Nanobody variants against a DUF433 domain-containing protein

Target, a DUF433 domain-containing protein from Cyanophyceae: MTHQELETQLLALTPTEKAEAIQILTQTLNQGSYRITKTPGVCGSEACIANTRIPIWLLVESRRLGITEAQLLNDYPHISAADLVNAWAYANAHPEEIAAAIDKNEAA

Starting nanobody, numbered sequentially along the chain: QLQLVESGGGLVQAGGSMRLSCAASGSSSLGSAGWHRQAPGKQRELVAAIVSSYTMYDDSVKGRFTISRDNTKNTVYLQMNSLKVEDTAVYYCARLSSTDPSYLYWGQGTQVTVSS

Co-folded model of the target and the binder:
Amino acid sequence: MTHQELETQLLALTPTEKAEAIQILTQTLNQGSYRITKTPGVCGSEACIANTRIPIWLLVESRRLGITEAQLLNDYPHISAADLVNAWAYANAHPEEIAAAIDKNEAA
Amino acid sequence: QLQLVESGGGLVQAGGSMRLSCAASGSSSLGSAGWHRQAPGKQRELVAAIVSSYTMYDDSVKGRFTISRDNTKNTVYLQMNSLKVEDTAVYYCARLSSTDPSYLYWGQGTQVTVSS
Repeated sequence: MTHQELETQLLALTPTEKAEAIQILTQTLNQGSYRITKTPGVCGSEACIANTRIPIWLLVESRRLGITEAQLLNDYPHISAADLVNAWAYANAHPEEIAAAIDKNEAA
Repeated sequence: QLQLVESGGGLVQAGGSMRLSCAASGSSSLGSAGWHRQAPGKQRELVAAIVSSYTMYDDSVKGRFTISRDNTKNTVYLQMNSLKVEDTAVYYCARLSSTDPSYLYWGQGTQVTVSS
């Protein structure tokens, strides 16, 4: 989407819709979820660390098995300690989504 | 009750190979698995894990150990090659429950002794 296309869409919103959009965007920026993405064709559209193919459920299961953060950062050198903090926060905020992803990936 | 039974341990010369097995008994599907080891006087440490199709290894065993899983037998394996005296430890299988993800099941352990 170009800047002009985005601007056109935002300006076409009613005042109520603009207020709702601001609230959604502010909440998204404040929750740190911009570092965690769901992209079609990547991780089966599951929540992943942004710009990686590392799903959050994998990190959660790994931690439960006793894999340390140091080991995770060593094995995935393209992610950061901040990415792990965001992953844990995401998992705590979305426990049912993560549990469902684990079940899906263990069942098949 | 779910039980994990490790097998395949024993005495082996340095440079040799050994394969550990961890069979789960019970009707429930098991999720991810790991192998830990504890040498005398040391804390238990994770050496390999398999999470779905992903594998991870501690640096001390990377390139020498391979973890694998056979879901039809509900069994996890650890292939250990190029064994070193430093690999001497009791090896424990750990598995996550697919029904209670906060619970980790442990086996009783199997001794691996690597002689020079």

The structures and effects described here are predictions from computation, and none has been tested by experiment.

1. The first candidate carries V51->Y in CDR2, where the valine rests against target L58 and E61. Here the edit lowers predicted binding. No reliable placement of the binder emerges, so the new contacts are unknown, but a tyrosine ring may be too large for the space beside this target helix. The starting design remains the current lead.

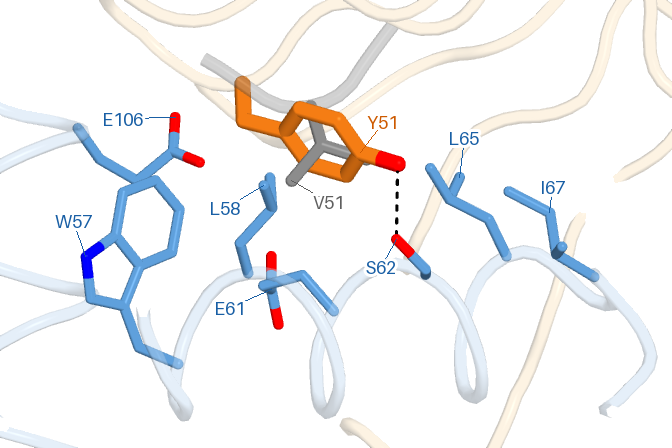
V51->Y beside target W57, L58, E61, S62 and L65, with the old side chain in gray, the new one in orange and target residues in blue. These views use one predicted model apiece and draw its polar contacts as dashes; only those that persist from model to model count as bonds in the text.

2. S32->F/S52->A/P101->L alters all three CDRs. Binder S32 hydrogen-bonds to target E61 and E106, binder S52 touches target W57 and bonds to N105 and E106, and binder P101 lies against target R64. As a result of these edits, predicted affinity decreases sharply. The complex cannot be modelled with confidence. Removing two hydrogen-bonding hydroxyls is a plausible cause, although no single edit can be blamed.

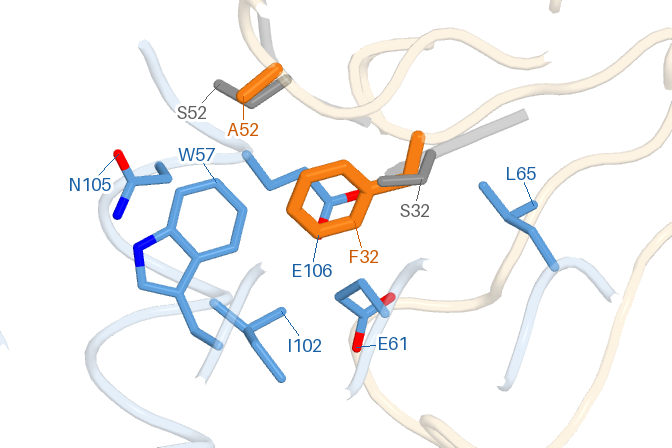
S32->F/S52->A with target W57, E61, L65, I102, N105 and E106.

3. M56->F replaces a CDR2 methionine that contacts target I67, L72, D75 and Y76. Were the binder to take on this edit, the expected result would be an improvement in binding, and the candidate becomes the current lead. The phenylalanine meets target I67 and Q71, while binder Y54 gains contacts with target I67 and L72 and a hydrogen bond to D75. The two rings probably cover this largely nonpolar patch better together, outweighing lost contacts with target W57 and N105 and the lost bond from binder D58 to target Q71.

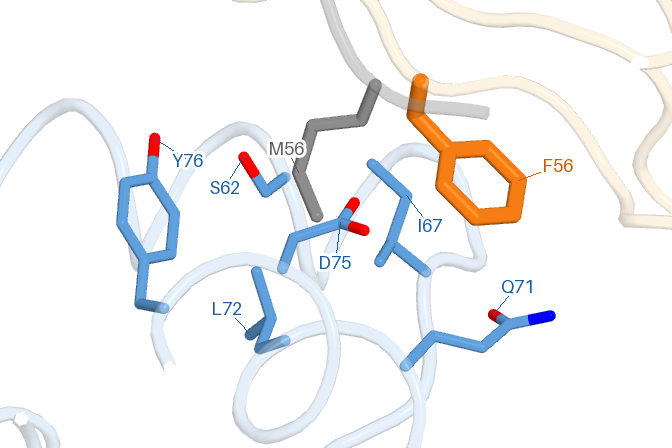
M56->F among target I67, Q71, L72, D75 and Y76.

4. D58->S changes a CDR2 aspartate that now only grazes target Q71. In the prediction, the edit seems to hurt binding. The serine is equally peripheral, but binder Y54 loses its contacts with target I67 and L72 and its bond to D75, while binder F56 gains target Y76. The aspartate may therefore act indirectly, by helping to position the aromatic pair.

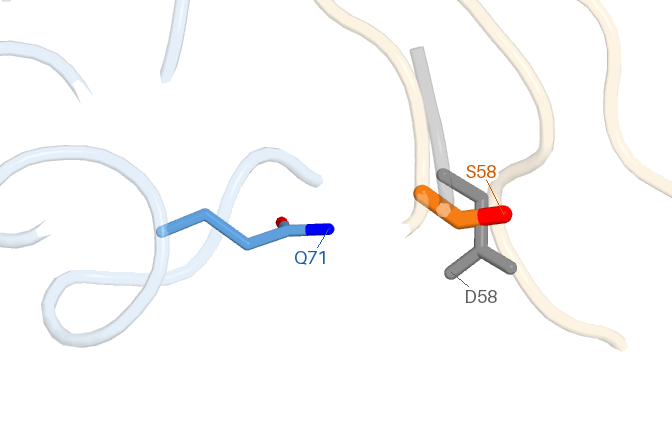
D58->S next to target Q71.

5. Y54->P removes the CDR2 tyrosine that lies against target L58, I67, L72, D75 and Y76 and hydrogen-bonds to D75. Here the edit greatly lowers modelled binding. Proline reaches only target L58, and binder F56 trades target Q71 for D75 and Y76. The small proline ring presumably cannot cover the same surface, and it may also constrain the loop backbone.

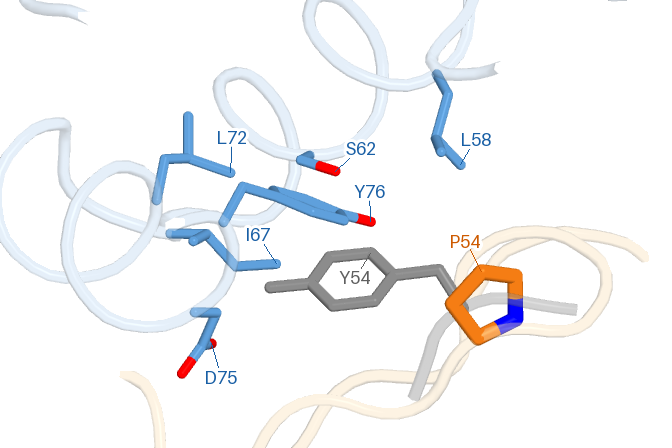
Y54->P with target L58, I67, L72, D75 and Y76.

6. V51->I adds one carbon to the binder side chain facing target L58 and E61. As a result, computed affinity increases, and this candidate becomes the current lead. Isoleucine keeps both contacts and extends to target W57, S62 and L65, although binder A49 loses touch with target I67. A modest aliphatic extension appears to fill a space that is poorly suited to tyrosine.

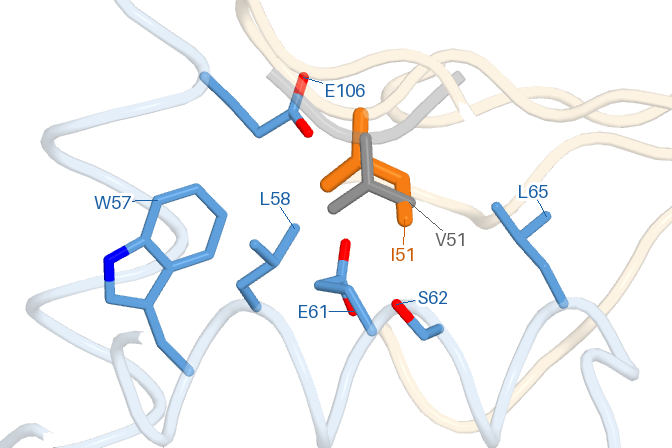
V51->I facing target W57, L58, E61, S62 and L65.

7. The next edits are S32->A/I51->V/Y54->R. In the current lead, binder S32 bonds to target E61 and E106, binder I51 lies along the target helix from W57 to L65, and binder Y54 is modelled against target W57 and L58. Were the binder to adopt all three, the predicted result would be a large loss of binding. Alanine bonds to target E61 through its backbone but loses E106, valine reaches only target L58 and E61, and arginine contacts target L58 and bonds to Y76. The missing hydroxyl, reduced packing and lost ring could each contribute.

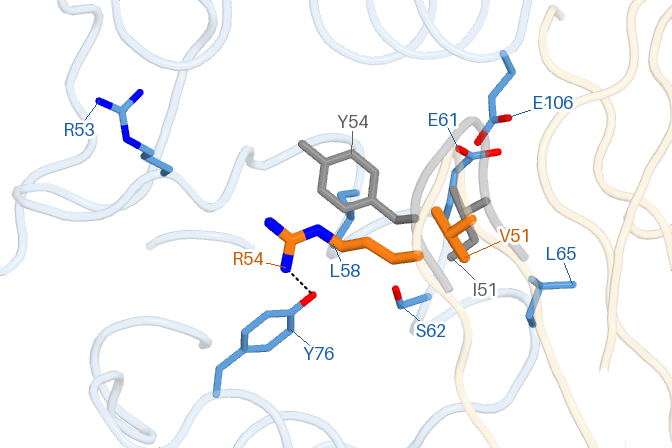
I51->V/Y54->R with target L58, E61, S62, L65 and Y76.

8. S52->F replaces a CDR2 serine that touches target W57 and N105 and hydrogen-bonds to the N105 backbone. This edit seems to hurt predicted binding severely. Phenylalanine retains only target W57, binder I51 loses its own contact with that residue, and the salt bridge from binder R69 to target E106 disappears. A rigid, bulky ring probably disturbs its neighbours without making up for the polar contacts it costs.

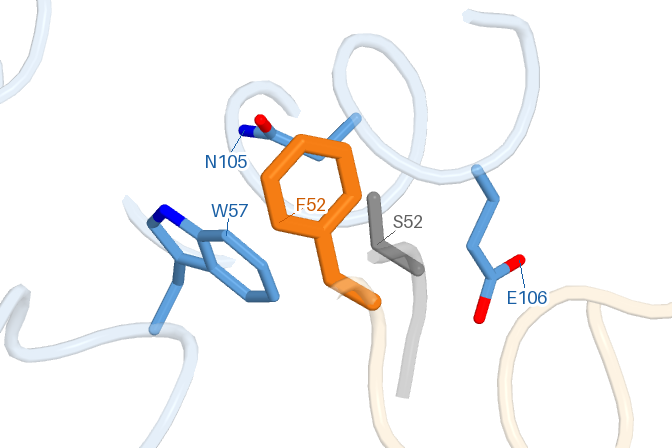
S52->F near target W57, N105 and E106.

9. I51->L/Y54->N/S98->M changes two CDR2 residues that share target W57 and L58, along with a CDR3 serine in marginal contact with target D103. Here the combination lowers predicted binding substantially. No dependable structure is obtained, so contacts cannot explain the result. The different branching of leucine and the loss of the tyrosine ring are both possible causes.

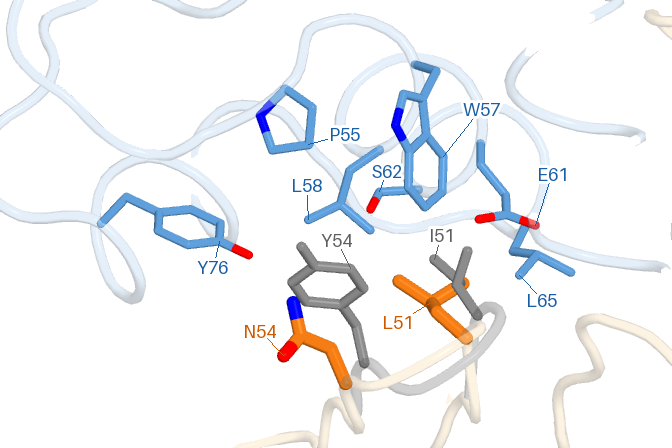
I51->L/Y54->N with target W57, L58, E61, L65 and Y76.

10. S52->D puts an acid in place of the binder serine that contacts target W57 and bonds to the N105 backbone. As a result, affinity is expected to decrease. Aspartate touches target N105 without the hydrogen bond, and binder R69 loses its salt bridge to target E106, although binder P101 gains target R64. A negative charge is probably unwelcome so near target E106.

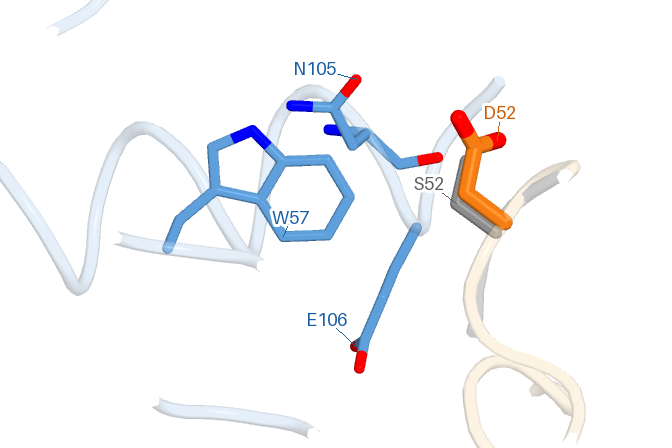
S52->D beside target W57, N105 and E106.

11. L96->T alters a CDR3 leucine that leans on target R64 and L65. Were the binder to take on this edit, the computed result would be essentially no change in binding, and the current lead is retained. Threonine keeps both contacts and hydrogen-bonds to target E61. The backbones of binder S97 and D100 also bond to target R64, while binder K62 loses its salt bridge to target D75. The new bonds may merely offset that loss and the cost of removing water from polar groups.

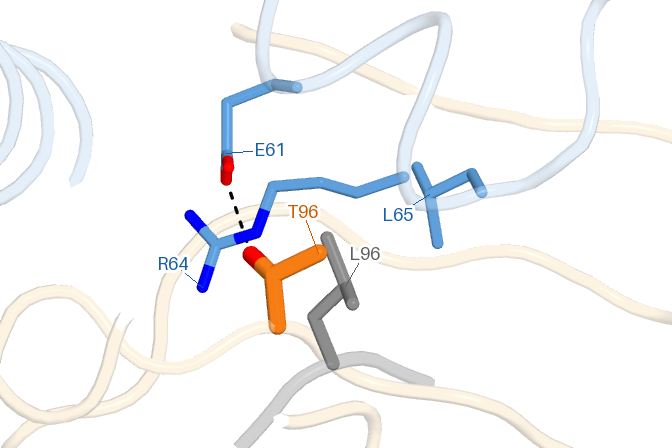
L96->T against target E61, R64 and L65.

12. G31->T/S32->Y/G34->F enlarges three CDR1 residues. Binder G31 and G34 only brush target E106 and L65, respectively, while binder S32 bonds to target E61 and E106. The set seems to hurt modelled binding badly. Threonine bonds to the target E106 backbone, tyrosine bonds to target E61, and phenylalanine meets target L65. However, the binder shifts, and its framework residues H36 and L46 lose contacts with the target stretch from L65 to I67. The combined bulk likely pushes the binder out of its original seat.

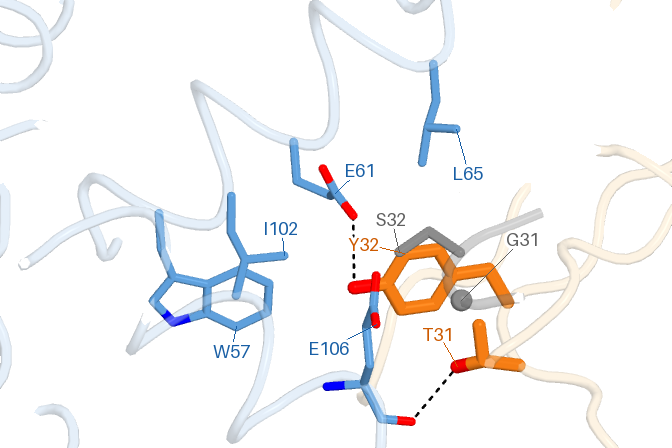
G31->T/S32->Y with target W57, E61, L65, I102 and E106.

13. Y54->M substitutes a flexible chain for the binder ring resting on target W57 and L58. Here the edit markedly lowers predicted binding. Methionine keeps only target L58, and binder F56 moves from target Q71 to Y76. Together with the proline result, this suggests that hydrophobicity alone is insufficient and that the broad ring, perhaps with its hydroxyl, matters.

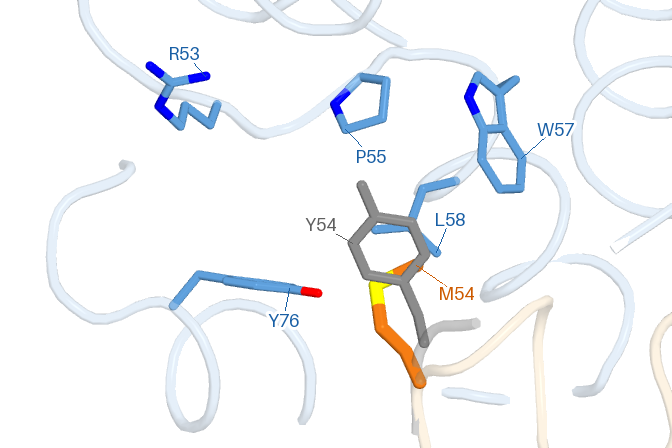
Y54->M among target P55, W57, L58 and Y76.

14. G31->R/A33->I/S102->G changes three binder residues that make only glancing contact with target E106, L65 and R64, respectively. As a result of these edits, computed affinity decreases. Arginine bonds to the target N105 backbone and touches A108, while the other two positions stay peripheral. Binder S52 gains a bond to target N105, and binder R69 loses its salt bridge to target E106. These mixed changes do not clearly explain the decline.

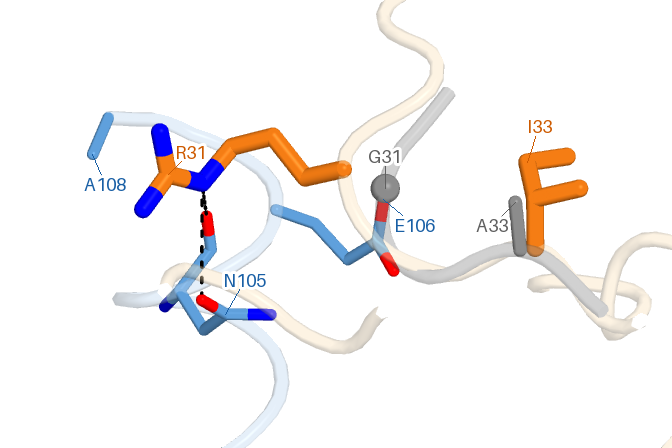
G31->R/A33->I near target N105, E106 and A108, with the old binder laid onto the new pose.

15. The next candidate carries G31->K/S52->M/T99->G. Binder G31 skims target E106, binder S52 contacts target W57 and N105, and binder T99 in CDR3 has no consistent partner. Were the binder to accept these edits, the predicted result would be stronger binding, and all three pass into the current lead. Lysine lies against target E106, bonds to it through the binder backbone, and also bonds to the target A108 backbone. Methionine covers target W57 and L58, while glycine makes no lasting contact. Binder S29 and L30 gain bonds to target E106, and binder S32 exchanges a bond to E106 for one to target N105. Closer pairing of CDR1 with the target's C-terminal end and added nonpolar packing may outweigh the lost salt bridges of binder K62 and R69, although this candidate does not separate the edits.

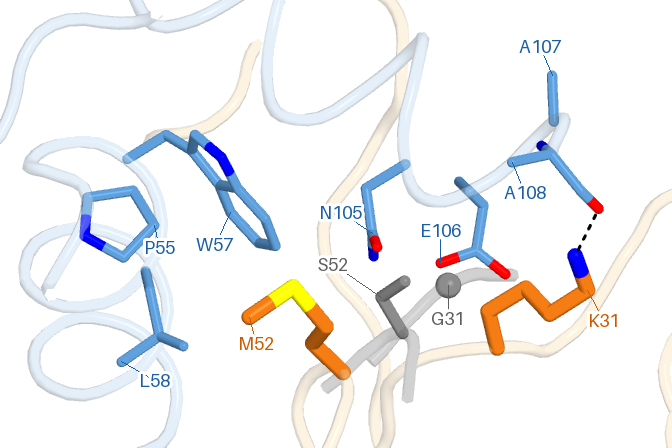
G31->K/S52->M with target W57, L58, N105, E106 and A108.

16. K31->R/M52->S/L104->K replaces the binder lysine at target E106 and A108, the methionine on target W57 and L58, and a CDR3 leucine at the fringe of target R64 and L65. The combination seems to weaken predicted binding. Arginine bonds to target N105 and E106, serine keeps only target W57, and the new lysine bonds to the target R64 backbone. Binder L30, I51 and L96 lose contacts with target E106, L58 and I102, respectively. Thinner packing around target L58 may contribute, but the individual effects are unresolved.

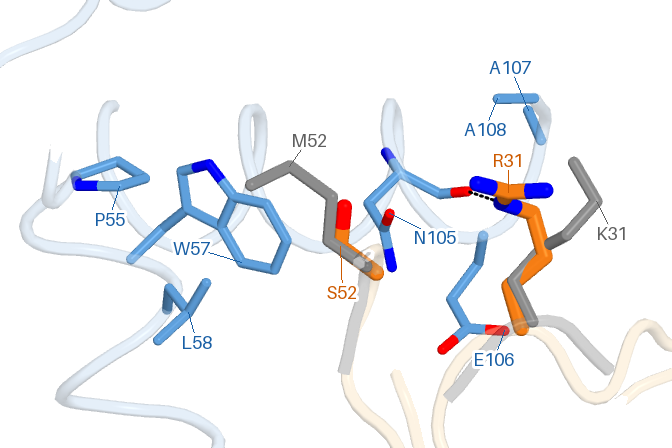
K31->R/M52->S beside target W57, L58, N105, E106 and A108.

17. F56->L removes the binder ring that sits on target I67 and Q71. As a result, predicted affinity decreases steeply. Leucine contacts target I67, L72 and D75, much as the original methionine does, while binder S29, L30 and K31 each lose a hydrogen bond to target E106. Since both nonaromatic residues fare worse than phenylalanine, the ring may help set the orientation of the whole binder.

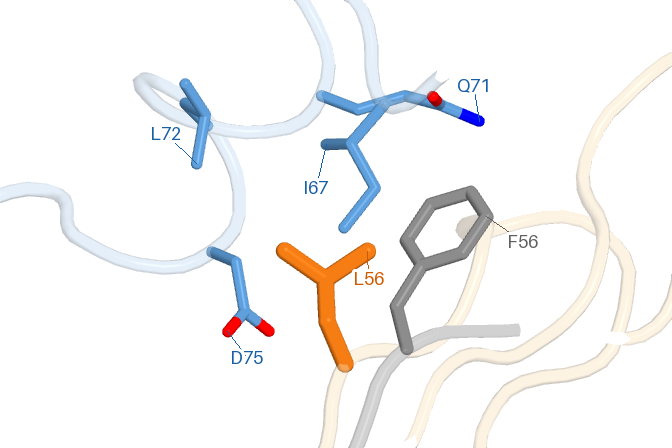
F56->L with target I67, Q71, L72 and D75.

18. K31->S shortens the CDR1 residue that bonds to target E106 and A108. In the prediction, this edit seems to hurt binding greatly, and the current lead stands. Serine still touches target E106 but makes neither bond. Binder L30 loses its bond to target E106, and binder S32 loses those to target N105 and E106. This single edit isolates a contribution from the lysine, whose long, positively charged side chain probably steadies CDR1 against the acidic end of the target.

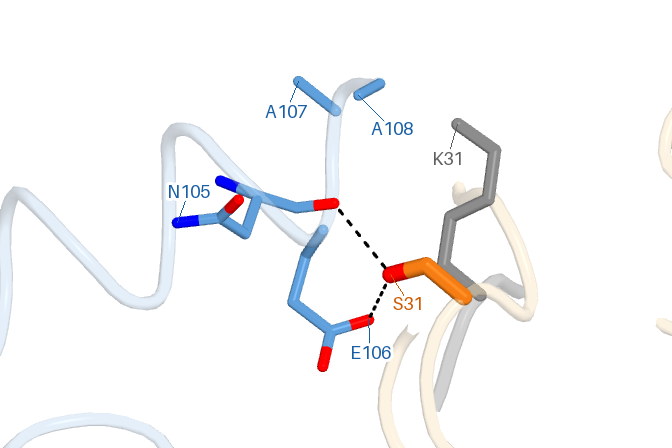
K31->S near target N105, E106, A107 and A108.

The best design overall is candidate 15, which differs from the start by G31->K/V51->I/S52->M/M56->F/T99->G and is predicted to bind far better, with a confidently modelled interface.

Final sequence: QLQLVESGGGLVQAGGSMRLSCAASGSSSLKSAGWHRQAPGKQRELVAAIIMSYTFYDDSVKGRFTISRDNTKNTVYLQMNSLKVEDTAVYYCARLSSGDPSYLYWGQGTQVTVSS

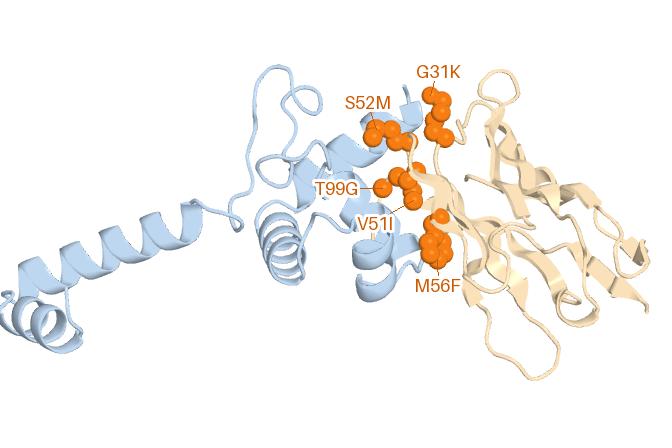
The whole final complex, with the target in pale blue, the binder in pale orange and the side chains that differ from the start as orange spheres.

The predictions favor a binder whose CDR2 covers the nonpolar surface formed by target W57, L58, L65, I67, L72 and Y76. Among the residues tried, that means isoleucine at binder position 51, tyrosine at 54 and phenylalanine at 56. A flexible methionine appears to suit position 52, although it is assessed only alongside other edits, and aspartate is preferred to serine at 58. In CDR1, the predictions favor lysine at 31 and, less certainly, a small hydroxyl at 32, supporting hydrogen bonds to target E61, N105, E106 and A108. Binder H36 and L46 hold the target stretch from L65 to I67, binder R95 forms a salt bridge with target E106, and binder position 96 accepts leucine or threonine.

The predictions disfavor aromatic rings at binder positions 51 and 52, an acid at 52, loss of either ring at 54 or 56, a short side chain at 31, and several bulky additions to CDR1 at once. Extra hydrogen bonds do not by themselves improve predicted binding, particularly when existing packing is lost in making them.